The target here is a plasmid stabilization protein from an unclassified Aureimonas, possibly only one domain of it.

Target sequence: MTTPIFTDLAQRDLRRAAAQSLKLFGLRQSRRYVDRLTKGADALARDPRRGHIFDPEFPHHRRFLVEAHYLIYRQRPDGGILIVRILHSRMNLSSHL

The binder is a nanobody, a single antibody domain that reaches its target mainly through three loops, CDR1, CDR2 and CDR3. Residues are numbered straight along each chain, not by an antibody scheme.

Starting design: QVKLEESGGGSVQTGGSLRLTCAASGRSISEFDMGWFRQAPGKEREFVSGITWHGSILGYADSVKGRFTISRDNAKNTVDLQMNSLKPEDTAIYYCAAIEYDRDSPEGDYTVYWGQGTQVTVSS

Co-folded model of the target and the binder:
């Protein structure tokens, strides 16, 4: 099992999600939410098929829901996972890939 | 746009219960993440609890965990806050909020719509 890798865009997405949660819900909720998101990524590294394919034009990308956000990911050649984006579940996911 | 109206507030003794209801009109709550906030006299408005458009819990303030429960009913177009074991520190104006995310914004832009608030007073 390898540690999940986050793309540059996914790192920016995580910071944005944390900042929005901080503004809306406060510091303690934002810290808890970031922890939930990162634990979600760790769970995917242990079981990469846990998420679901959501668009046939992106057959190697899966989504996994953590509260309000999808972790969009794919499996790497070495067997680990790559977190491609972290997008609010209301967003049009494919247009942001 | 969406109009939010809170109801169910009032005065209760310590240890009592109240159920707040946020009724939405104009648009369906299925379009929004929903939240409850409160503002005590002389304090800033604070987050109490939230629930996503698809029903996942966004959390509870530490001061209300185990005592308050948020729920949504898309058929009735309402979001409720069940408040048990009330304490004087829960005295506040409680506000419902609807949070609309722009589906196509790369920045994840959002707009917050607020209700007018309902008073909850908990006496010793």
């Amino acid at each position: 099992m390898t540690t999940p890798i986050f793309t540059d865009l996914a790192q920016r997405d995580l910071r944005r999600a944390a900042a929005q949660s901080l503004k809306l819900f406060g510091l303690r909720q934002s810290r808890r939410y970031v922890d939930r998101l990162t634990k979600g990524a760790d769970a995917l590294a242990r079981d990469p098929r846990r998420g679901h394919i959501f668009d046939p034009e992106f057959p190697h990308h899966r989504r996994f829901l953590v509260e309000a956000h999808y972790l969009i990911y794919r499996q790497r050649p070495d067997g680990g996972i790559l977190i491609v984006r972290i997008l609010h579940s209301r967003m049009n996911l494919s247009s942001h890939l | 746009q969406v109009k939010l109206e809170e109801s169910g507030g009032g005065s209760v003794q310590t240890g009592g219960s109240l159920r707040l209801t946020c009724a939405a009109s104009g648009r369906s709550i299925s379009e929004f993440d929903m939240g409850w906030f409160r503002q005590a006299p002389g304090k800033e408005r604070e987050f109490v609890s939230g629930i996503t458009w698809h029903g996942s819990i966004l959390g509870y303030a530490d001061s209300v965990k185990g005592r308050f429960t948020i729920s949504r009913d898309n058929a009735k177009n309402t979001v409720d806050l069940q408040m048990n074991s009330l304490k004087p520190e829960d005295t506040a104006i409680y506000y419902c909020a609807a949070i609309e995310y722009d589906r196509d914004s790369p920045e994840g832009d959002y707009t917050v719509y607020w209700g007018q608030g309902t008073q909850v007073t908990v006496s010793s």

All structures and binding effects below came from computation; nothing was measured at the bench.

In the starting model, CDR3 lay along a target helix, where Ile99 packed on the target's Leu24 and Phe25, and Tyr110 on its Gln20 and Leu24. Framework residues Phe37 and Phe47 and CDR2's Leu58 also met Phe25. CDR2's Trp53 and His54 reached the target's Ser89, and His54 also hydrogen-bonded to the backbone of Glu67. In CDR1, Asp33 hydrogen-bonded to the target's His88. Asp62, in the framework, formed salt bridges with the target's Arg28 and Arg32. Each variant below was built on the best design up to that point, called the parent sequence.

### Variant 1: S30N and W53L

Ser30, in CDR1, sat at the edge of the target's Arg90 with little real contact. Trp53, in CDR2, packed on Ser89 and Arg90 and hydrogen-bonded to Ser89. Once the S30N and W53L variant was considered, binding to the target was expected to increase relative to the parent sequence, so both substitutions were kept. Leu53 still packed on Arg90, while Asn30 held no steady contact. Nearby, the binder's Glu31 now formed a salt bridge with Arg90. That pairing of opposite charges may have outweighed the lost tryptophan contacts, though the two substitutions were not separated.

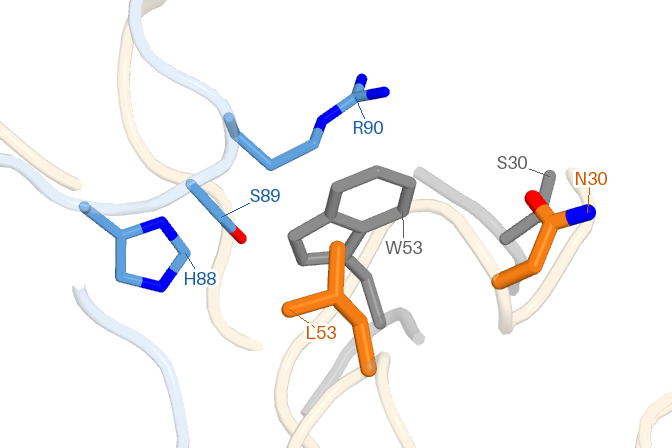
W53L and S30N beside the target's His88, Ser89 and Arg90, with the old side chains in gray, the new ones in orange and the target's residues in blue. The close-ups each come from a single predicted structure, whose polar contacts are dashed; the text goes by what most predictions agree on, which may be fewer bonds.

### Variant 2: T52L and D102L

Thr52, in CDR2, packed on the target's Glu67 and Ala68. Asp102, in CDR3, only grazed Met91. With T52L and D102L, the binder was predicted to rank far below the parent sequence, which stayed in place. Leu52 and Leu102 touched the same target residues as before, so the contacts don't explain the drop. One possibility is that an oily leucine was a poor neighbor for charged Glu67.

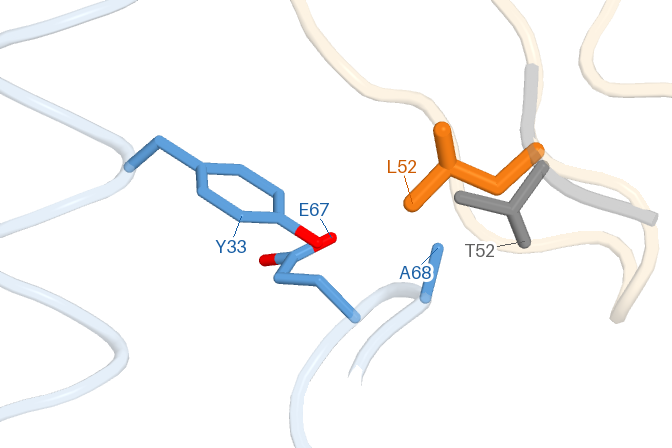
T52L near the target's Tyr33, Glu67 and Ala68.

### Variant 3: I99P and Y110R

Both positions are in CDR3 and faced the target's helix: Ile99 packed on Leu24 and Phe25, Tyr110 on Gln20 and Leu24. I99P and Y110R were predicted to render the binder much less potent at binding the target, and neither was kept. Pro99 lost Phe25. Arg110 still packed on Gln20 and Leu24 and added a hydrogen bond to the backbone of Gln20. The likeliest cost was the greasy contact with Phe25, but either substitution could be to blame.

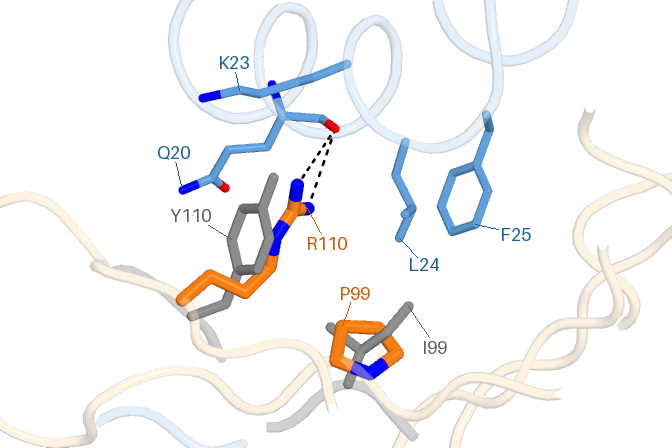
Y110R and I99P against the target's Gln20, Lys23, Leu24 and Phe25.

### Variant 4: D33P, S56T and P106S

Asp33, in CDR1, hydrogen-bonded to the target's His88. Ser56, in CDR2, packed on Glu67, and Pro106, in CDR3, lay loosely near Arg16 and His96. With all three substitutions, the binder appeared, in the model, to bind the target far less tightly, and the parent sequence was unchanged. The model could not place this variant reliably, so there were no new contacts to read. Proline's side chain cannot hydrogen-bond to His88 as aspartate did, which is a plausible part of the loss.

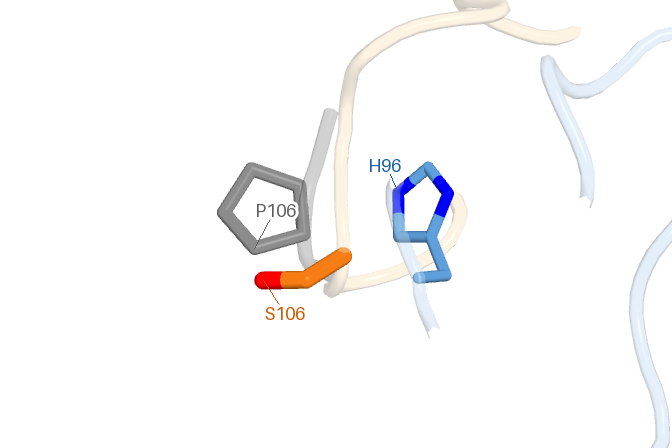
P106S close to the target's His96.

### Variant 5: L53Y and Y101P

Leu53, in CDR2, packed on the target's Arg90, and Tyr101, in CDR3, packed on His88. Once the L53Y and Y101P variant was considered, binding was expected to decrease greatly relative to the parent sequence, which was retained. Again the model gave no dependable placement. Y101P removed an aromatic ring that had rested on His88, and that may have mattered, but L53Y was not tested apart from it.

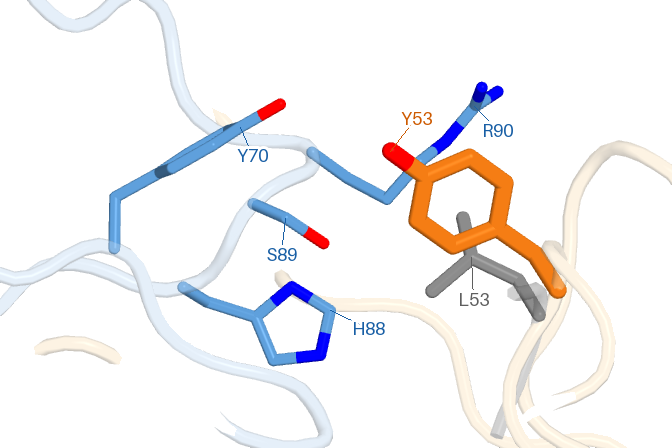
L53Y near the target's Tyr70, His88, Ser89 and Arg90.

### Variant 6: T52H and L58H

Both substitutions fell in CDR2, where Thr52 packed on the target's Glu67 and Ala68 and Leu58 packed on Phe25. With T52H and L58H, the binder likely ranked far below the parent sequence, and neither change was carried forward. His52 gained a hydrogen bond to Glu67, and His58 touched Tyr33 as well as Phe25. The binder's Glu100 also formed a salt bridge with Arg90, while Leu53 lost its packing there. Extra contacts evidently did not guarantee a better prediction; swapping leucine for the more polar histidine against Phe25 may have been the cost.

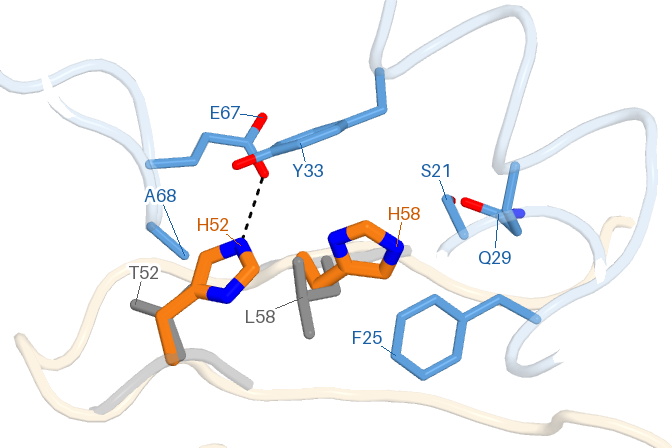
L58H and T52H among the target's Ser21, Phe25, Gln29, Tyr33, Glu67 and Ala68.

### Variant 7: T52F and G108F

Thr52 packed on the target's Glu67 and Ala68. Gly108, in CDR3, used its backbone to hydrogen-bond to Gln20. T52F and G108F were predicted to render the binder much less potent at binding the target, so the parent sequence stood. Phe52 added contact with Tyr33, and Phe108 kept the backbone bond while packing on His88 and Met91. However, the salt bridge between the binder's Glu31 and Arg90 was gone. Two bulky rings may have shifted the loops enough to disturb it.

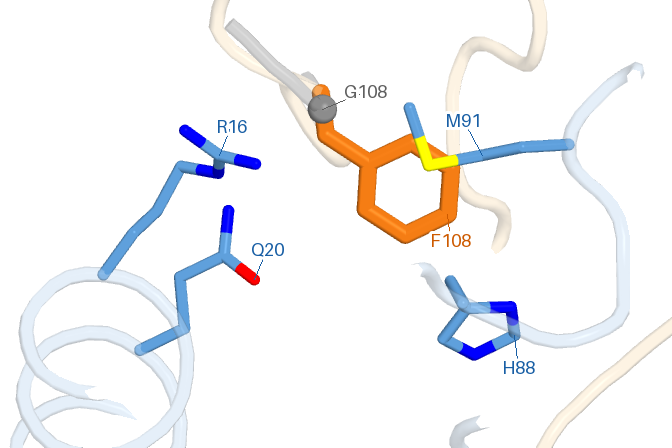
G108F near the target's Arg16, Gln20, His88 and Met91.

### Variant 8: I57L and D102N

Ile57, in CDR2, made only slight contact with the target's Glu67, and Asp102 lay just as loosely against Met91. With I57L and D102N, the binder appeared, by prediction, to bind the target less tightly, though the drop was smaller than in the preceding variants. The parent sequence remained. Leu57 gained a backbone hydrogen bond to Arg32, and Asn102 still only grazed Met91. Nothing in these contacts accounts for the decline.

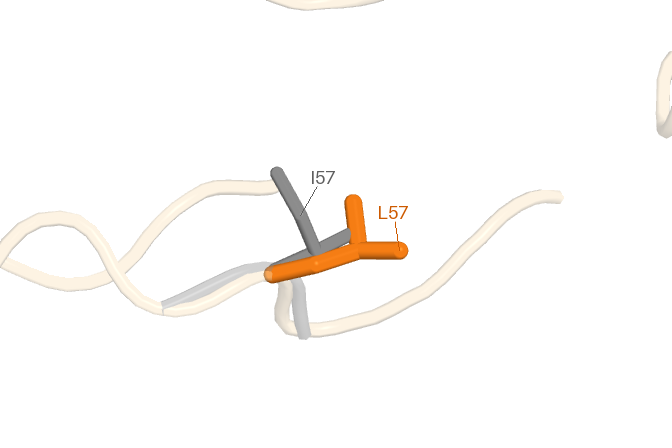
I57L in CDR2, with no target residue close enough to be drawn.

### Variant 9: N30S, E31V and I57T

Asn30 had no steady contact. Glu31, also in CDR1, packed on the target's Arg90, formed a salt bridge with it and hydrogen-bonded to it through its backbone. Ile57 barely met Glu67. Once this triple variant was considered, binding was expected to increase relative to the parent sequence, and all three substitutions were kept. Val31 still packed on Arg90 but lost both the salt bridge and the backbone bond; Ser30 and Thr57 gained nothing notable. The contacts alone would not have suggested a gain, and the three changes cannot be ranked.

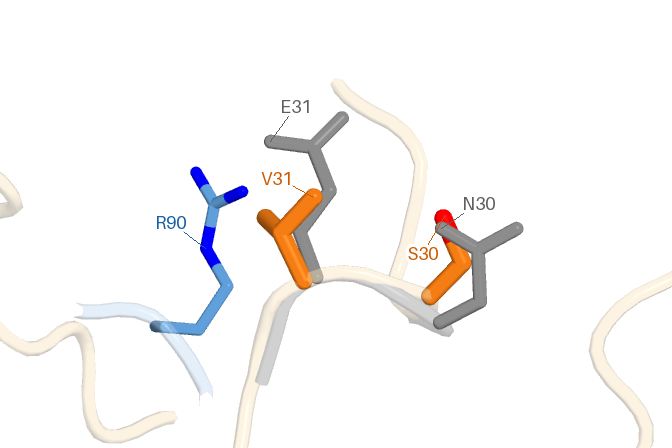
E31V and N30S beside the target's Arg90.

### Variant 10: I99L and E107L

Ile99 packed on the target's Leu24 and Phe25, while Glu107, near the end of CDR3, hydrogen-bonded to Arg16 through its backbone. With I99L and E107L, the binder likely ranked far below the parent sequence, which was left as it was. Leu107 kept the backbone bond. Leu99 held Leu24 but lost Phe25, as Pro99 had, and that missing greasy contact is a reasonable suspect.

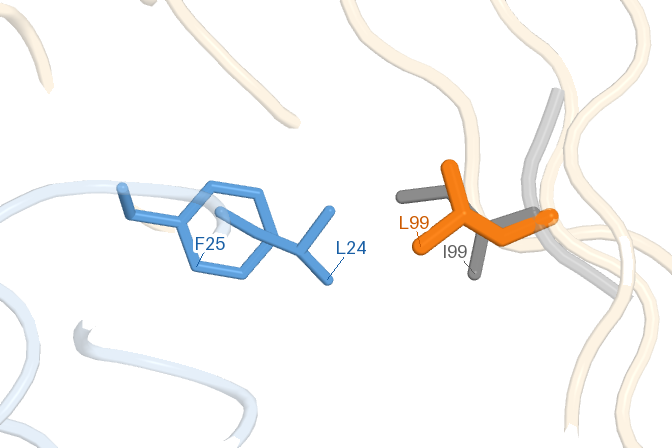
I99L against the target's Leu24 and Phe25.

### Variant 11: T52S and H54N

Thr52 packed on the target's Glu67 and Ala68. His54 packed on Leu65 and Ser89 and hydrogen-bonded to Ser89. T52S and H54N were predicted to render the binder more potent at binding the target, and both entered the parent sequence. The side chains of Ser52 and Asn54 each hydrogen-bonded to the backbone of Glu67, and Asn54 kept its bond to Ser89. Elsewhere, the binder's Glu100 formed a salt bridge with Arg90. Small polar side chains seem to have suited this stretch, probably by meeting exposed backbone.

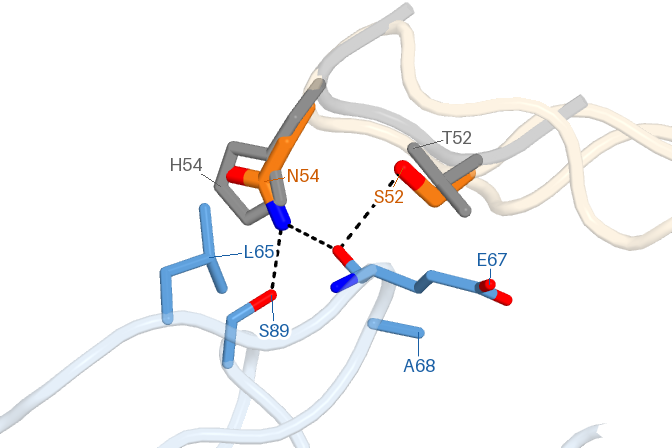
H54N and T52S near the target's Leu65, Glu67, Ala68 and Ser89.

### Variant 12: S105L and G108L

Both CDR3 residues worked through their backbones: Ser105 hydrogen-bonded to the target's His96, and Gly108 to Gln20. With S105L and G108L, the binder appeared, in the model, to bind the target far less tightly, so neither was kept. Both bonds disappeared, as did Glu107's backbone bond to Arg16, although the binder's Asp104 picked up one to His96. The added bulk probably pushed the loop off its earlier course.

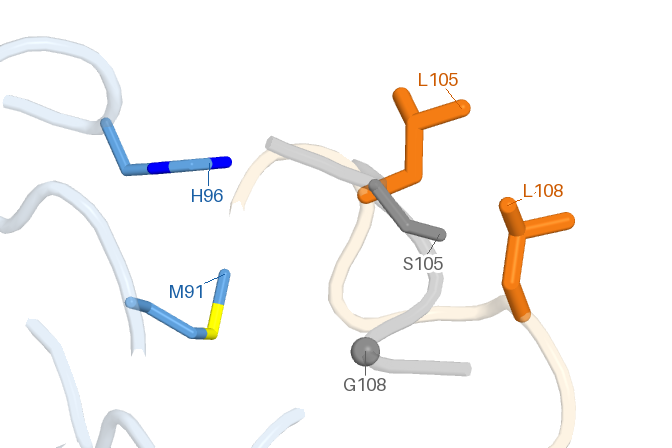
S105L and G108L near the target's Met91 and His96.

### Variant 13: S52V and R103F

Ser52 hydrogen-bonded to the backbone of the target's Glu67 and packed on Ala68. Arg103, in CDR3, packed on Arg90 and paired backbone to backbone with Asn92. Once the S52V and R103F variant was considered, binding was expected to decrease greatly relative to the parent sequence, which did not change. No trustworthy placement emerged. Valine's side chain cannot form serine's hydrogen bond, a likely contributor.

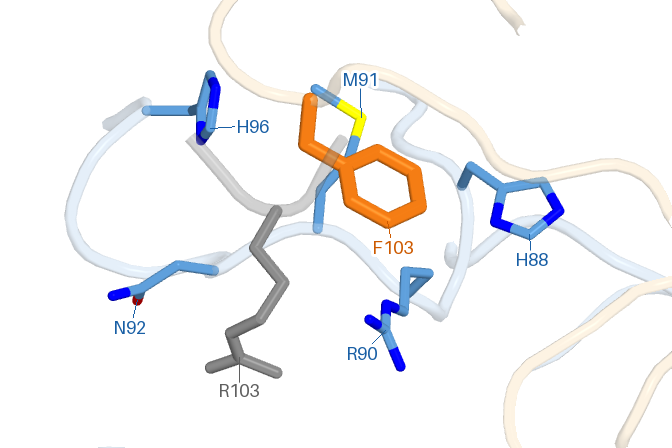
R103F laid onto the earlier design's pose, near the target's His88, Arg90, Met91, Asn92 and His96.

### Variant 14: T57R and G59L

Thr57 lightly touched the target's Glu67, and Gly59, at the end of CDR2, sat close to Gln29 and Arg32. With T57R and G59L, the binder likely ranked far below the parent sequence, which was retained. The model found no settled arrangement. Both side chains were much larger than those they replaced, so crowding is a fair guess.

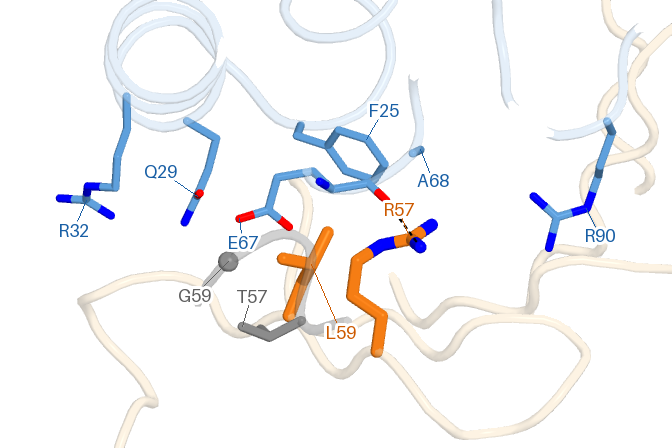
T57R and G59L near the target's Phe25, Gln29, Arg32, Glu67, Ala68 and Arg90.

### Variant 15: T57K and I99V

Thr57 again had only slight contact with the target's Glu67, while Ile99 packed on Leu24 and Phe25. T57K and I99V were predicted to render the binder much less potent at binding the target, and the parent sequence stayed. The contacts could not be read with confidence. Valine is smaller than isoleucine and offers less greasy surface to Leu24 and Phe25, which may have contributed.

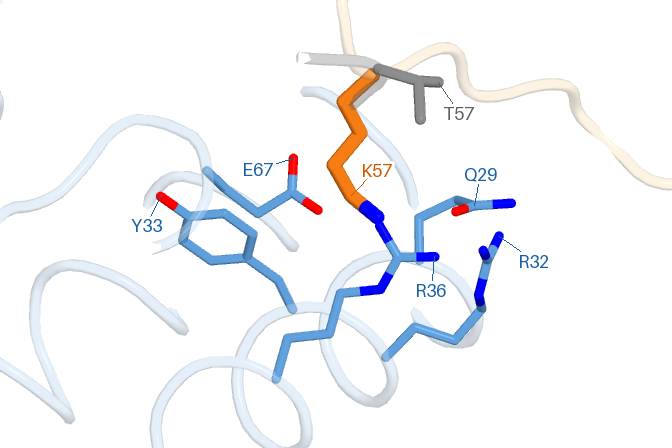
T57K near the target's Gln29, Arg32, Tyr33, Arg36 and Glu67.

### Variant 16: L58K and R103E

Leu58 packed on the target's Phe25 and hydrogen-bonded to Arg32 through its backbone. Arg103 packed on Arg90 and paired with Asn92. With L58K and R103E, the binder appeared, by prediction, to bind the target far less tightly; neither substitution was kept. The model offered no reliable pose. Putting a charged lysine where leucine had met Phe25 was probably unfavorable.

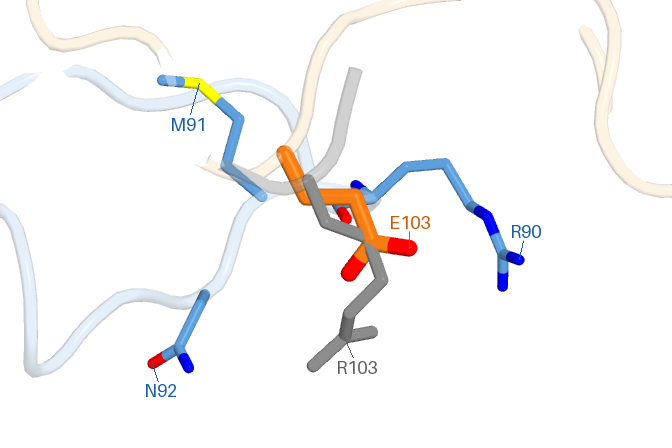
R103E near the target's Arg90, Met91 and Asn92.

### Variant 17: S56T and P106H

Ser56 packed on the target's Glu67, and Pro106 sat loosely by Arg16 and His96. Once the S56T and P106H variant was considered, binding was expected to stay about level with the parent sequence, which was kept. Thr56 still packed on Glu67, and His106 now packed on His96, but Leu58 lost its contact with Phe25. The gain and the loss may have offset each other.

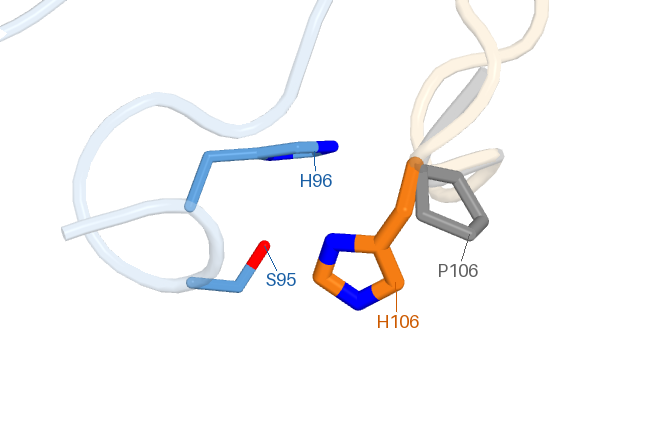
P106H near the target's Ser95 and His96.

### Variant 18: T57D and R103E

Thr57 lay lightly against the target's Glu67, and Arg103 packed on Arg90 and paired with Asn92. With T57D and R103E, the binder likely ranked far below the parent sequence, which remained. The new interface could not be modelled with confidence. Asp57 would have brought a second negative charge toward Glu67, a probable penalty.

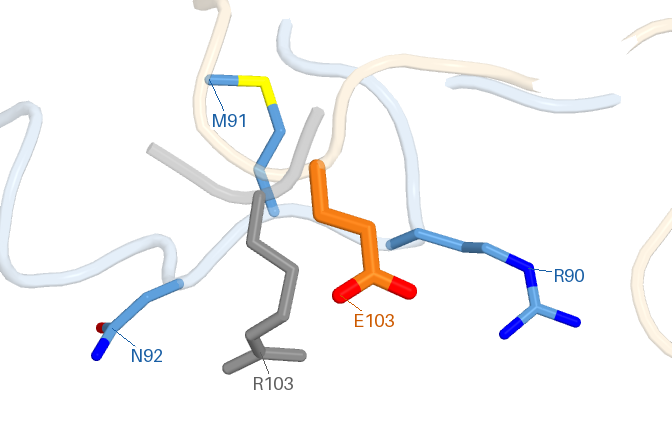
R103E, here made together with T57D, near the target's Arg90, Met91 and Asn92.

### Variant 19: V31F, R103G and S105A

Val31 and Arg103 both packed on the target's Arg90; Arg103 also paired with Asn92, and Ser105's backbone hydrogen-bonded to His96. V31F, R103G and S105A were predicted to render the binder much less potent at binding the target, and none was adopted. Gly103 and Ala105 kept their backbone bonds, but Phe31 barely met Arg90, and the salt bridge from the binder's Glu100 vanished. Losing arginine's long side chain probably weakened the hold around Arg90.

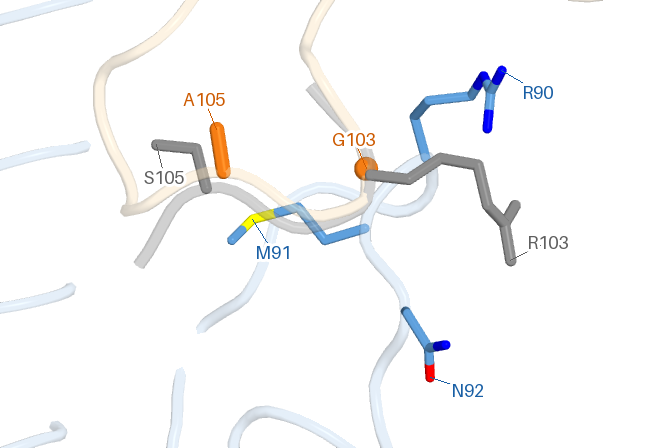
R103G and S105A near the target's Arg90, Met91 and Asn92.

### The final design

The best design overall was the T52S and H54N variant, which also carried E31V, W53L and I57T from earlier rounds; position 30 had returned to serine. It was predicted to bind far better than the starting design.

Final design: QVKLEESGGGSVQTGGSLRLTCAASGRSISVFDMGWFRQAPGKEREFVSGISLNGSTLGYADSVKGRFTISRDNAKNTVDLQMNSLKPEDTAIYYCAAIEYDRDSPEGDYTVYWGQGTQVTVSS

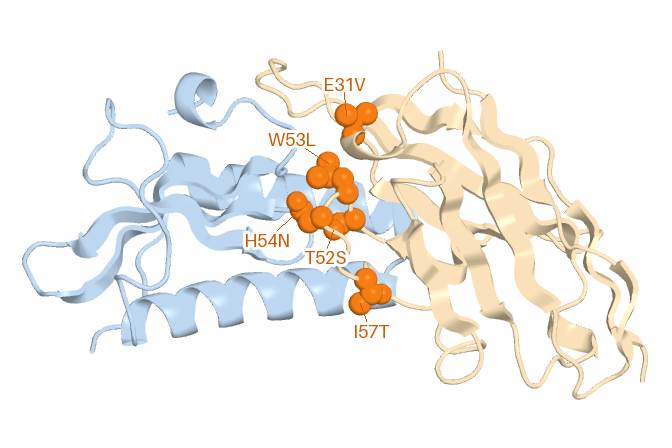
The whole final complex, with the target in pale blue, the binder in pale orange and the side chains that differ from the start shown as orange spheres.

### What this target wants from a binder

The predictions favored a greasy contact with the target's Leu24 and Phe25. Isoleucine at 99 and leucine at 58 filled that role, and every variant that replaced either one fell far behind, though always alongside another substitution. Tyr110 helped cover the same helix, and its one replacement, arginine, also came in a poor pair.

Around Glu67 and Ser89, the predictions favored small polar side chains: serine at 52 and asparagine at 54. Leucine, histidine, phenylalanine and valine at 52 all appeared in much weaker variants. Position 57 did best with threonine; arginine, lysine and aspartate there all came with large predicted losses, again in company.

Arg90 called for several neighbors at once: Val31, Leu53, Glu100, Tyr101 and Arg103. A salt bridge to it was not decisive, since E31V gave one up within an improved variant. Arg103 is best left alone, as phenylalanine, glutamate and glycine all coincided with large drops.

CDR3 also held on through its backbone at 103, 105, 107 and 108, so bulky residues at 105 and 108, and proline at 99 or 101, look risky. Asp33, facing His88, is worth keeping too, though its only test came in a triple change. Position 106 seemed more forgiving, since histidine there, paired with S56T, cost nothing noticeable.